The target was a bacterial protein with a flavodoxin-like domain. Its binding site spanned several helices and neighbouring loops, where aromatic and methionine side chains lay among charged and polar ones.

Target sequence: MSYSIVYSSRTGNTALLAQAIREALPQEECSYFGAPHAEALGADTIYVGFWTDKGTCDEQTAHFLQSLTNQKVFLFGTAGFGGAPAYFEQILGRVKENLASGVQVVGTYMCQGKMPQVVRDRYEAMEDSPRRTMMLENFDRALSHPDQQDLDGLKQAVTK

The starting design was a helical minibinder of 67 residues: DEDKEIEKEQFLELMESLLYQMMEAILERVKDDPGVDYERFKRRLERIIEEIIRELREELDEEDRNQ

Folding the sequences together gives this model.
């Protein structure tokens, strides 16, 4: 069964997930690995990776998903905020709104991912407040993600 | 300005994530209670979270206009 992996990544988080999927699956069956591209559409299953932008997928991923008509897809992604499977399910629900009814979602996976240093600099420049403290605490919590446990969970999700 | 708008969006995303953590804790407490219509209760909590986030966004937008 052939597969392709497309991903959109700002900080490298989603690229780490994409590489973990390719490591977990038969290498010789991978027909495409890289940024969203029409070449990926020929595979039996398309693994589509996104980063979370304003509570849903990034625009590049949204455009790719909207181009699908009847393919099988596995959705994977990262968010800078985490801590609850239900939160990730809401994001995935919004991402799925890009899909035509003929597209079959065969699986999903999300984990937290580190945010770029420019984000921390922005938070540090805020006035001292409980809001500033909470945002800095979340930034620091996210720094180690995706971690090995996240990557192992993804590998398990794609090999079931 | 753009930085302030980004900070607001990220704060709202953080609040949404925390509200869903609370929702999961509540649902865990009632998942085996036959007197609770679990799926209806979950949907109601999700709507409440959406309303809270919408209202918080409006408050933050008003705060920006008053500065």
């Amino acid at each position: 069964m052939s597969y392709s992996i497309v991903y959109s990544s700002r900080t490298g988080n989603t690229a780490l997930l994409a590489q973990a999927i390719r490591e977990a699956l038969p290498q010789e069956e991978c027909s495409y690995f890289g940024a969203p591209h029409a070449e990926a559409l020929g595979a039996d299953t398309i693994y589509v990776g996104f980063w979370t932008d304003k509570g849903t997928c990034d625009e590049q991923t949204a455009h790719f998903l909207q181009s699908l008509t009847n393919q099988k897809v596995f959705l994977f992604g990262t968010a800078g905020f985490g801590g609850a499977p239900a939160y990730f399910e809401q994001i995935l629900g919004r991402v799925k709104e890009n899909l035509a009814s003929g597209v079959q979602v065969v699986g999903t996976y999300m984990c937290q991912g580190k945010m770029p240093q420019v984000v921390r600099d922005r938070y540090e420049a805020m006035e001292d407040s409980p809001r500033r403290t909470m945002m800095l605490e979340n930034f620091d919590r996210a720094l180690s993600h995706p971690d090995q446990q996240d990557l192992d969970g993804l590998k398990q999700a794609v090999t079931k | 300005d753009e930085d302030k708008e980004i900070e607001k969006e990220q704060f709202l995303e953080l609040m949404e994530s925390l509200l869903y953590q609370m929702m999961e804790a509540i649902l865990e407490r009632v998942k085996d209670d036959p007197g609770v219509d679990y799926e209806r209760f979950k949907r109601r909590l999700e709507r409440i979270i959406e309303e809270i986030i919408r209202e918080l966004r409006e408050e933050l937008d008003e705060e920006d206009r008053n500065q």

All structures and effects on binding described here were predicted by computer, and none was measured in a laboratory.

The binder's first helix formed the starting interface. At one end, its D3, I6 and E7 met target R122. In the middle, its Q10, E13 and L14 surrounded target F81, while its F11 and L14 reached target M135. Farther along, its E16, S17 and Y20 lay against target Y87.

Round 1 combined Q10D, F11Y and E50D and was predicted to be neutral. Aspartate at binder position 10 kept the glutamine's contact with target F81 and its hydrogen bond to target Y123. Tyrosine at position 11 rested against target R131 and M135, as phenylalanine had. On the second helix, E50D removed only a glancing contact with target Q90. The starting design remained the baseline, the best design so far, on which each round was built and against which it was judged.

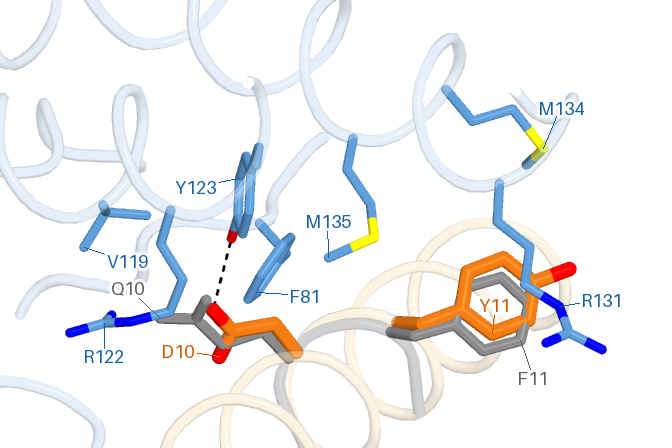
Q10D and F11Y near target F81, Y123, R131 and M135, with old side chains in gray, new ones in orange and target residues in blue. Dashes in these pictures mark polar contacts in a single prediction; some don't hold up in repeat predictions, and the text doesn't count them.

In round 2, Y20M ranked level with the baseline. The binder's tyrosine had covered target A86, Y87 and Q90 and formed a hydrogen bond with Q90. Methionine reached the same residues without that bond, suggesting that covering this surface mattered more than supplying a hydroxyl.

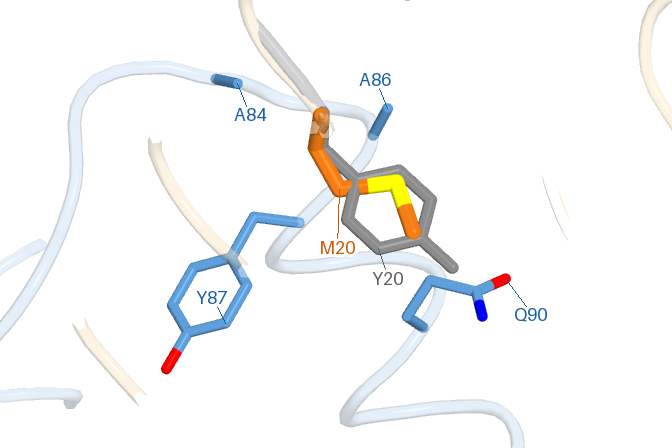
Y20M beside target A86, Y87 and Q90.

Round 3 tried F11L, E13V and E63I, and the design ranked far lower. In the baseline, binder F11 had leaned on target R131 and M135, binder E13 had hydrogen bonded to the backbone of target K54 and G55, and binder E63 had grazed target R131. The variant could not be placed reliably on the target, so its contacts were unknown. A valine side chain cannot form those hydrogen bonds, which offered one possible cause.

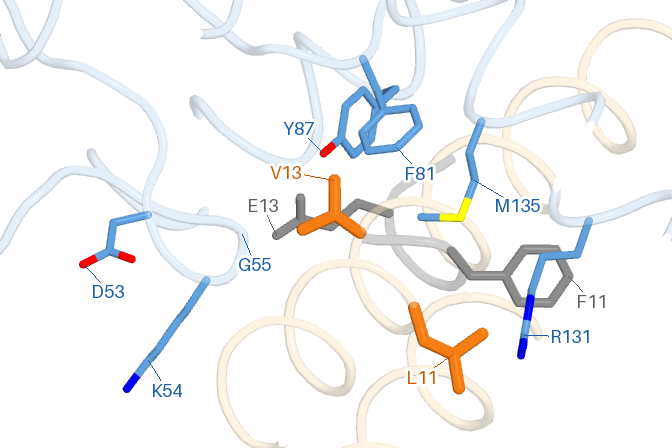
E13V and F11L with target K54, G55, F81, R131 and M135.

Round 4 brought Q10D and F11Y back alongside E24G, a set predicted to be beneficial. Binder D10 preserved the contacts with target F81 and Y123, and binder Y11 touched target M134 as well as R131 and M135. Glycine at position 24 gave up the glutamate's contacts with target A84 and A86, including a backbone hydrogen bond. Bonds to the backbone of target G55 and G82 also disappeared, so the contacts did not readily explain the gain. The contrast with round 1 hinted at a role for E24G, although that round had also included E50D. All three changes entered the baseline.

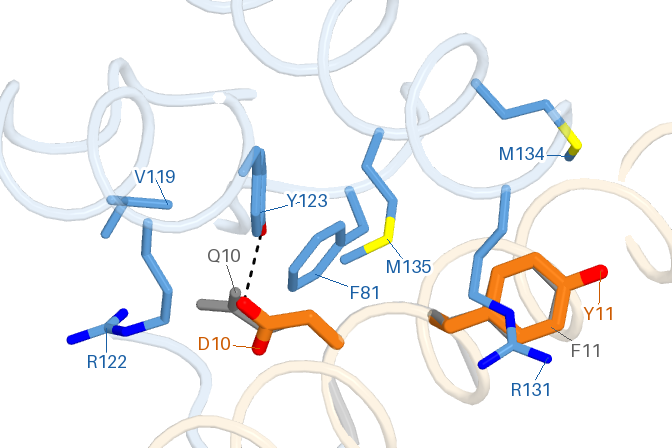
Q10D and F11Y among target F81, Y123, R131, M134 and M135.

E13K, Y20N and L60E, in round 5, were predicted to be strongly deleterious. The binder shifted to a different pose. Its E13 had bonded to the backbone of target K54, whereas the new lysine sat near target R94, where two positive charges would be expected to repel. The short asparagine at position 20 lost the tyrosine's hold on target A86, Y87 and Q90. Binder E60 gained a salt bridge to target R131, apparently too little to compensate.

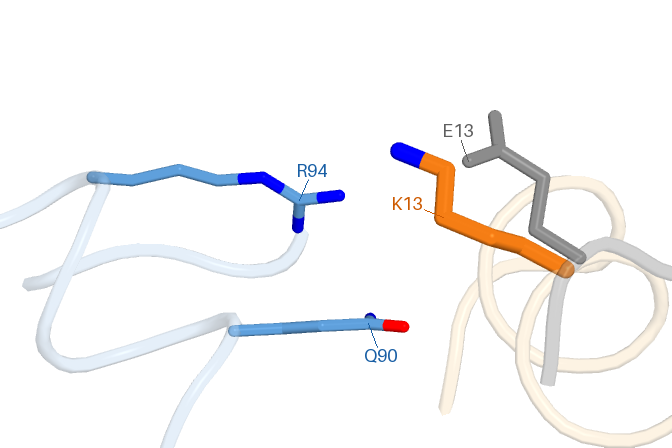
E13K near target Q90 and R94, with the old binder laid onto the new pose.

Round 6 tested E16M alone, and the ranking hardly moved. Methionine kept the glutamate's contact with target Y87 but lost its salt bridge to target R94. Binder E13 also traded its hydrogen bond to target K54 for one to target Y87. The salt bridge therefore seemed dispensable, as exposed ion pairs often are because water competes for both partners.

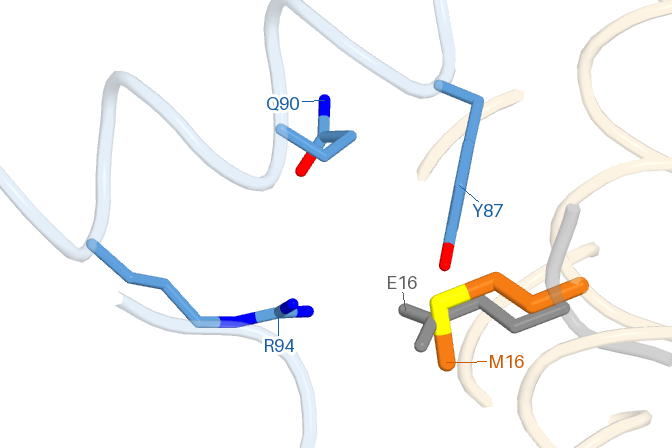
E16M next to target Y87, Q90 and R94.

With E7I in round 7, the design ranked higher. Glutamate at this position, early in the first helix, had touched target R122 and M126. Isoleucine retained both and also reached target M135. A branched hydrocarbon probably suited the two methionines better than a carboxylate, which is costly to remove from water. This single change could take the credit, and it was carried forward.

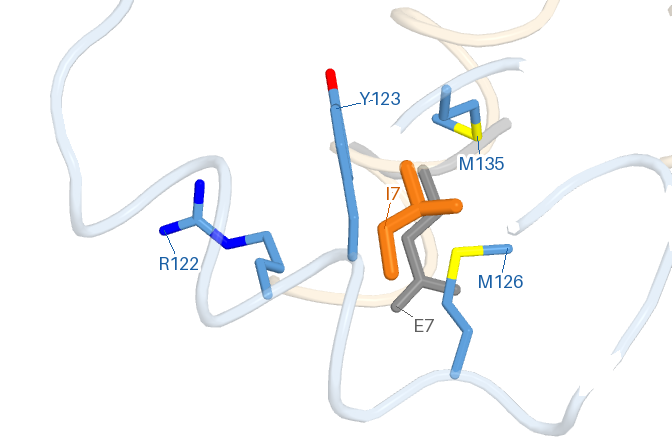
E7I alongside target R122, M126 and M135.

Round 8 introduced E9D, D10S and L14Q, which together ranked far below the baseline. Binder D9 formed a salt bridge with target K54. Serine at position 10 kept the hydrogen bond to target Y123 but no longer reached target F81. At position 14, leucine had fitted among target F81, M134, M135 and N138, while glutamine met only F81 and M134. A polar amide in this largely hydrophobic patch was a plausible cause, though not an isolated one.

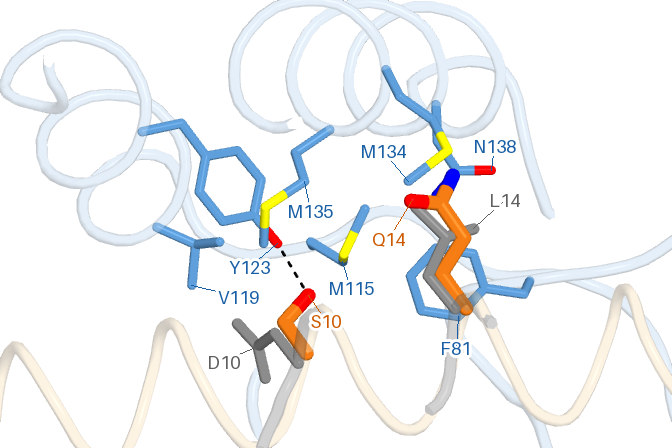
L14Q and D10S with target F81, Y123, M134, M135 and N138.

P34G, the change in round 9, was predicted to be neutral. The position lay in a binder loop, and neither proline nor glycine made lasting contact with the target. Any added flexibility appeared to matter little.

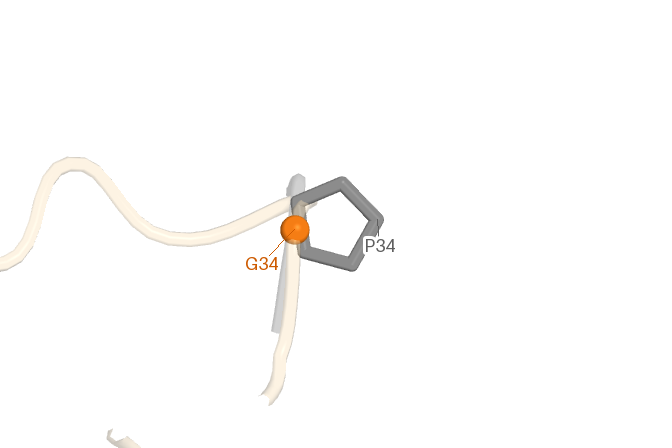
P34G, with no target residue close enough to be drawn.

The prediction for round 10, which combined E13I, L14V and E16R, was strongly deleterious. Isoleucine at position 13 still touched target F81 but lost the bond to the backbone of target K54. Valine at position 14 kept the leucine's partners, though with a smaller side chain, and binder I7 slipped away from target M135. Arginine at position 16 stayed against target Y87 but could not pair with target R94. Losing that pair had been tolerated in round 6, so the likelier causes were the loss of E13, looser hydrophobic packing or the added positive charge.

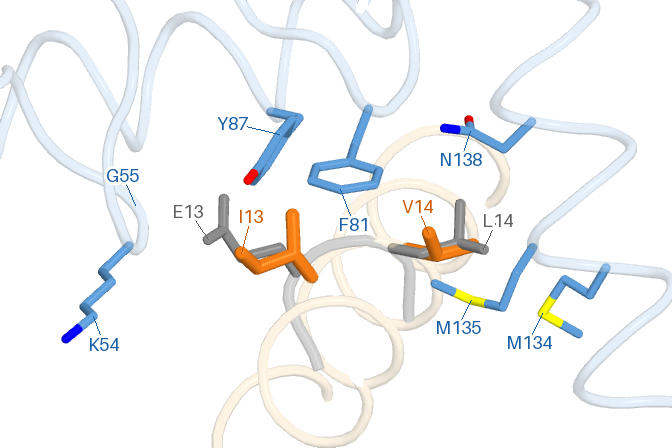
L14V and E13I near target K54, F81, M134, M135 and N138.

Round 11 made the changes D1N, I6E and E51R and left the ranking about where it was. Binder positions 1 and 51 had no stable target contact before or after. Glutamate at position 6 lay against target R122 as isoleucine had, forming no salt bridge despite their opposite charges.

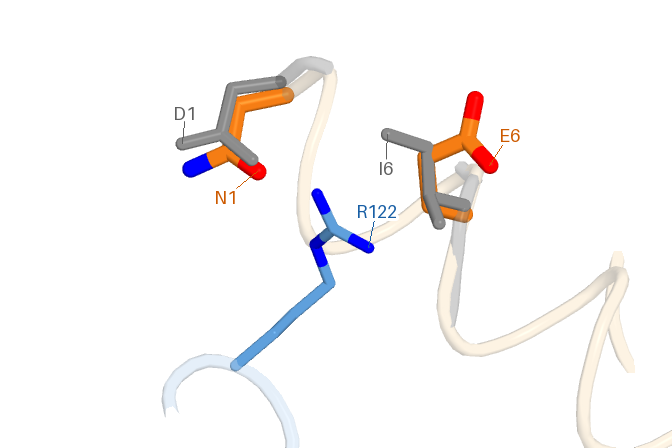
I6E and D1N, shown with target R122.

On its own in round 12, E51R was also predicted to be neutral. Neither side chain engaged the target from this spot on the second helix, which probably explained why a charge reversal was tolerated.

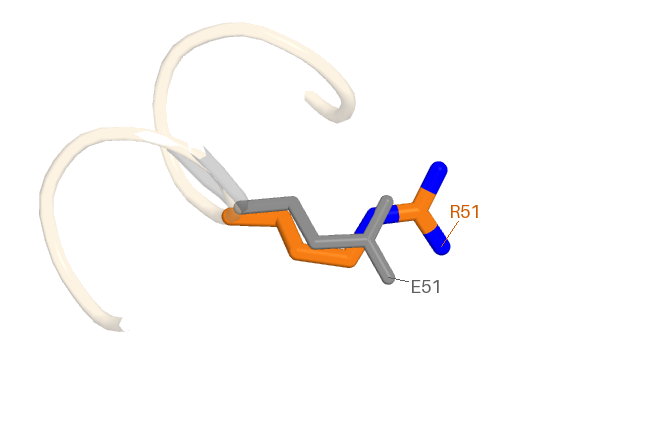
E51R, with no target residue near enough to show.

In round 13, S17G ranked about the same as the baseline. The binder's serine had contacted target F81 and Y87, whereas glycine only brushed Y87. Although it sat within the interface, the small side chain seemed to contribute little.

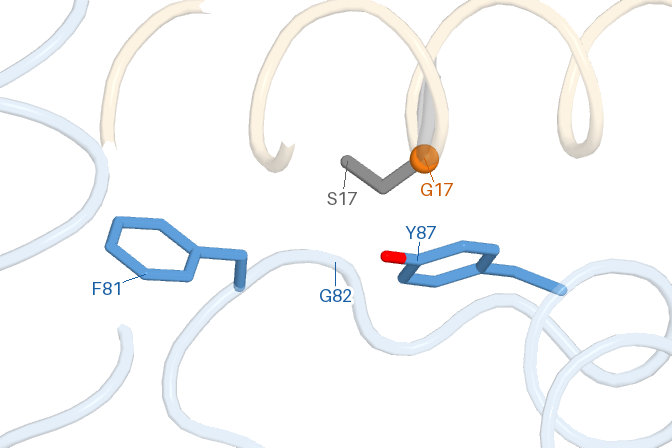
S17G beside target F81, G82 and Y87.

Round 14 grouped D3E, I7V and L60Y, with a neutral predicted effect. Glutamate at position 3 maintained the salt bridge to target R122. Valine at position 7 kept target R122 and M126 but fell short of M135, while tyrosine at position 60 made fuller contact with target R131 than leucine had. A small loss and a small gain may have cancelled.

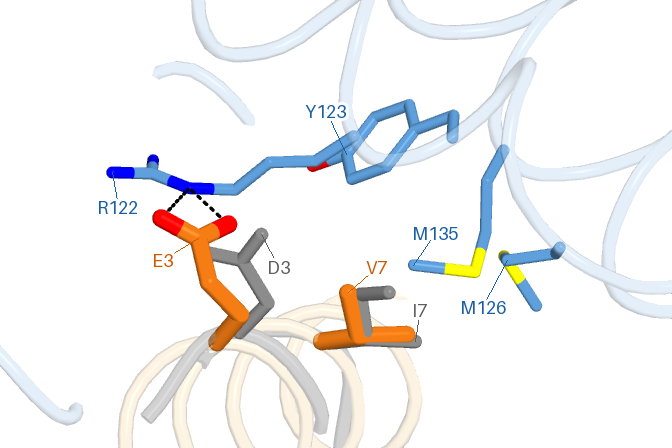
I7V and D3E near target R122, M126 and M135.

E9D alone, in round 15, ranked on a par with the baseline. Aspartate turned a marginal contact with target K54 into a salt bridge, with no evident benefit. This made D10S and L14Q the likelier sources of the drop in round 8.

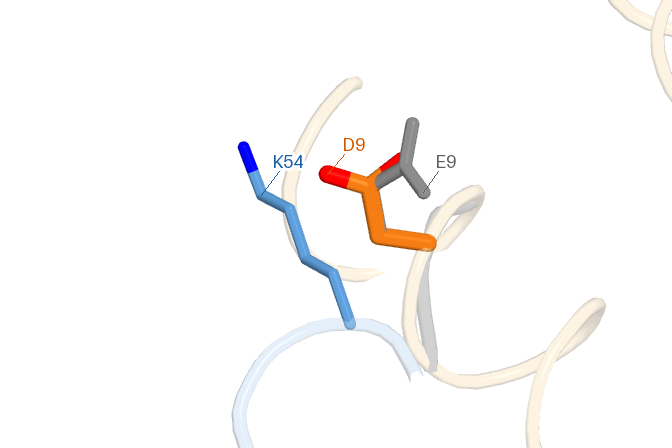
E9D next to target K54.

Round 16 tested D3I, I7G and L14M, and the result ranked far lower. Isoleucine at position 3 lost the salt bridge to target R122. Glycine at position 7 abandoned target R122 and M126 and scarcely reached M135, and it may also have loosened the helix. Methionine at position 14 retained target F81, M134 and M135 but lost N138. Contacts thinned at all three positions, so the penalty could not be assigned to one.

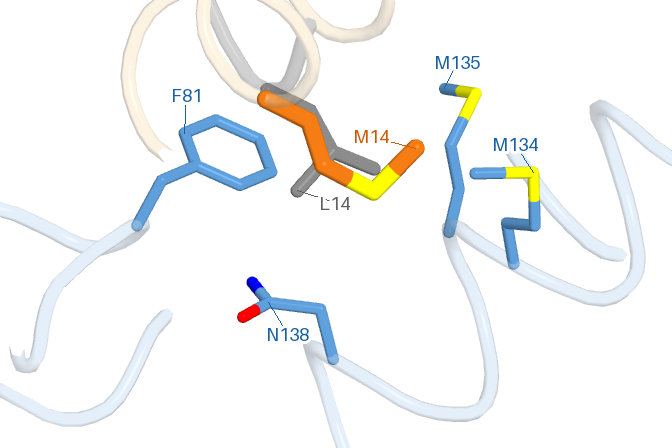
L14M among target F81, M134, M135 and N138.

D3H, Y11H and Q21L followed in round 17 and were predicted to be deleterious. Histidine at position 3 replaced the salt bridge to target R122 with a hydrogen bond. At position 11, the smaller, more polar ring kept target R131 but lost M134 and M135. Leucine at position 21 touched target A84 just as glutamine had, so the two histidines seemed the more likely causes.

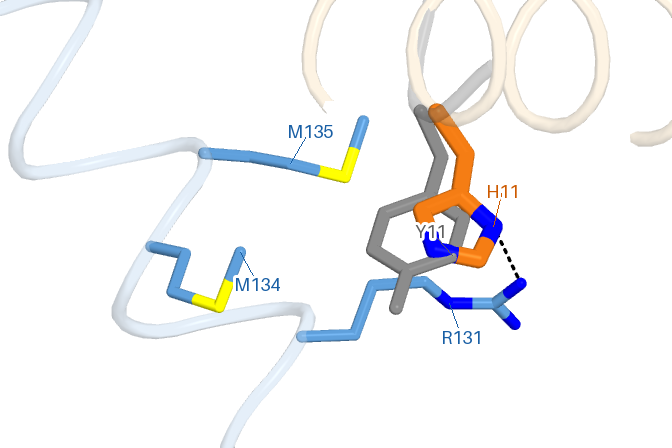
Y11H with target R131, M134 and M135.

Round 18 combined I6A, M22R and E39A, and the design ranked higher. Alanine at position 6 still touched target R122, while binder positions 22 and 39 had no persistent target contact in either form. The contacts thus did not explain the improvement. Alanine favors helices, and the other two changes made the acidic binder less negative, but neither effect was tested separately. This design became the baseline.

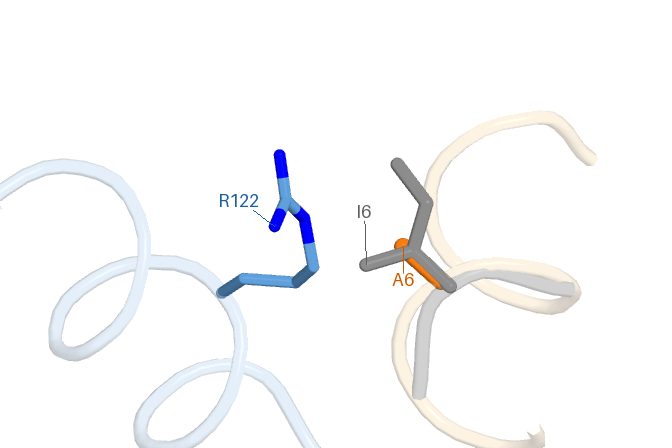
I6A beside target R122.

In round 19, D3G, A6Q and D10Y ranked lower. Glycine at position 3 lost the salt bridge to target R122, although glutamine at position 6 added a hydrogen bond to that arginine. Tyrosine at position 10 extended to target M115 and V119 but gave up the hydrogen bond to target Y123. The extra contact surface apparently did not make up for the lost polar interactions.

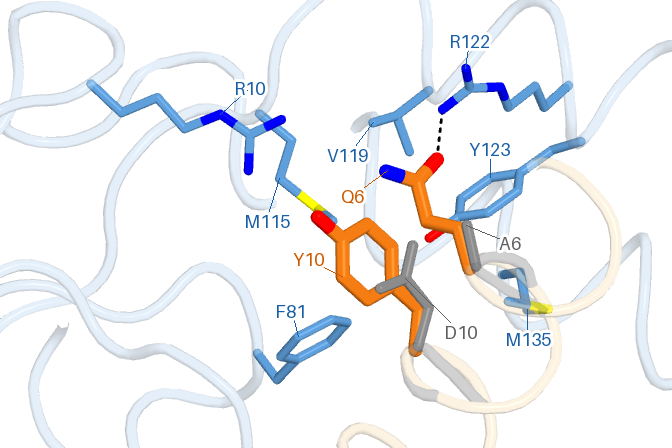
D10Y and A6Q near target F81, M115, V119, R122 and Y123.

The best design overall came from round 18. It carried I6A, E7I, Q10D, F11Y, M22R, E24G and E39A, ranked far higher than the start and had a confidently predicted interface.

Final sequence: DEDKEAIKEDYLELMESLLYQRMGAILERVKDDPGVDYARFKRRLERIIEEIIRELREELDEEDRNQ

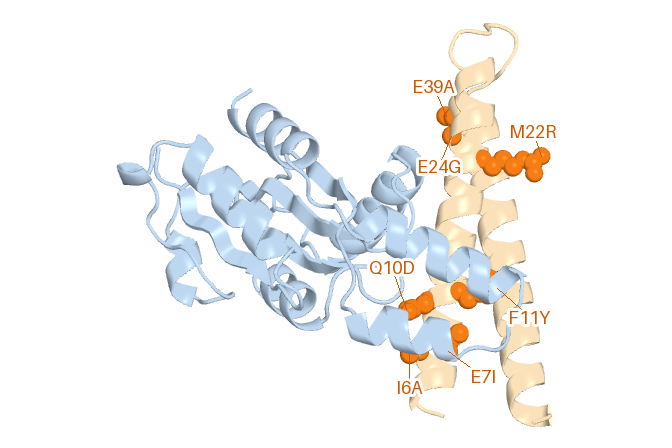
The whole final complex, with the target in pale blue, the binder in pale orange and side chains that differ from the start as orange spheres.

Against this target, the predictions favored a helix presenting hydrophobic side chains to target F81, M126, M134 and M135. That meant isoleucine at binder position 7, an aromatic tyrosine or phenylalanine at 11 and leucine at 14. Around this core they favored acidic binder residues with specific partners: D3 paired with target R122, D10 bonded to target Y123 (as glutamine also did), and E13 bonded to the backbone of target K54. Only the preference at position 7 was isolated by a single change, and the others were inferred from combinations.

Binder positions 16 and 20, facing target Y87, each accepted methionine, and positions 6, 9 and 17 also tolerated substitution. The predictions argued against replacing binder E13 or L14, since every design that did so ranked far lower. They also disfavored combinations that removed the acid at position 3, put glycine at 7, lost the hydrogen bond at 10, or placed smaller polar side chains at 11 or 20.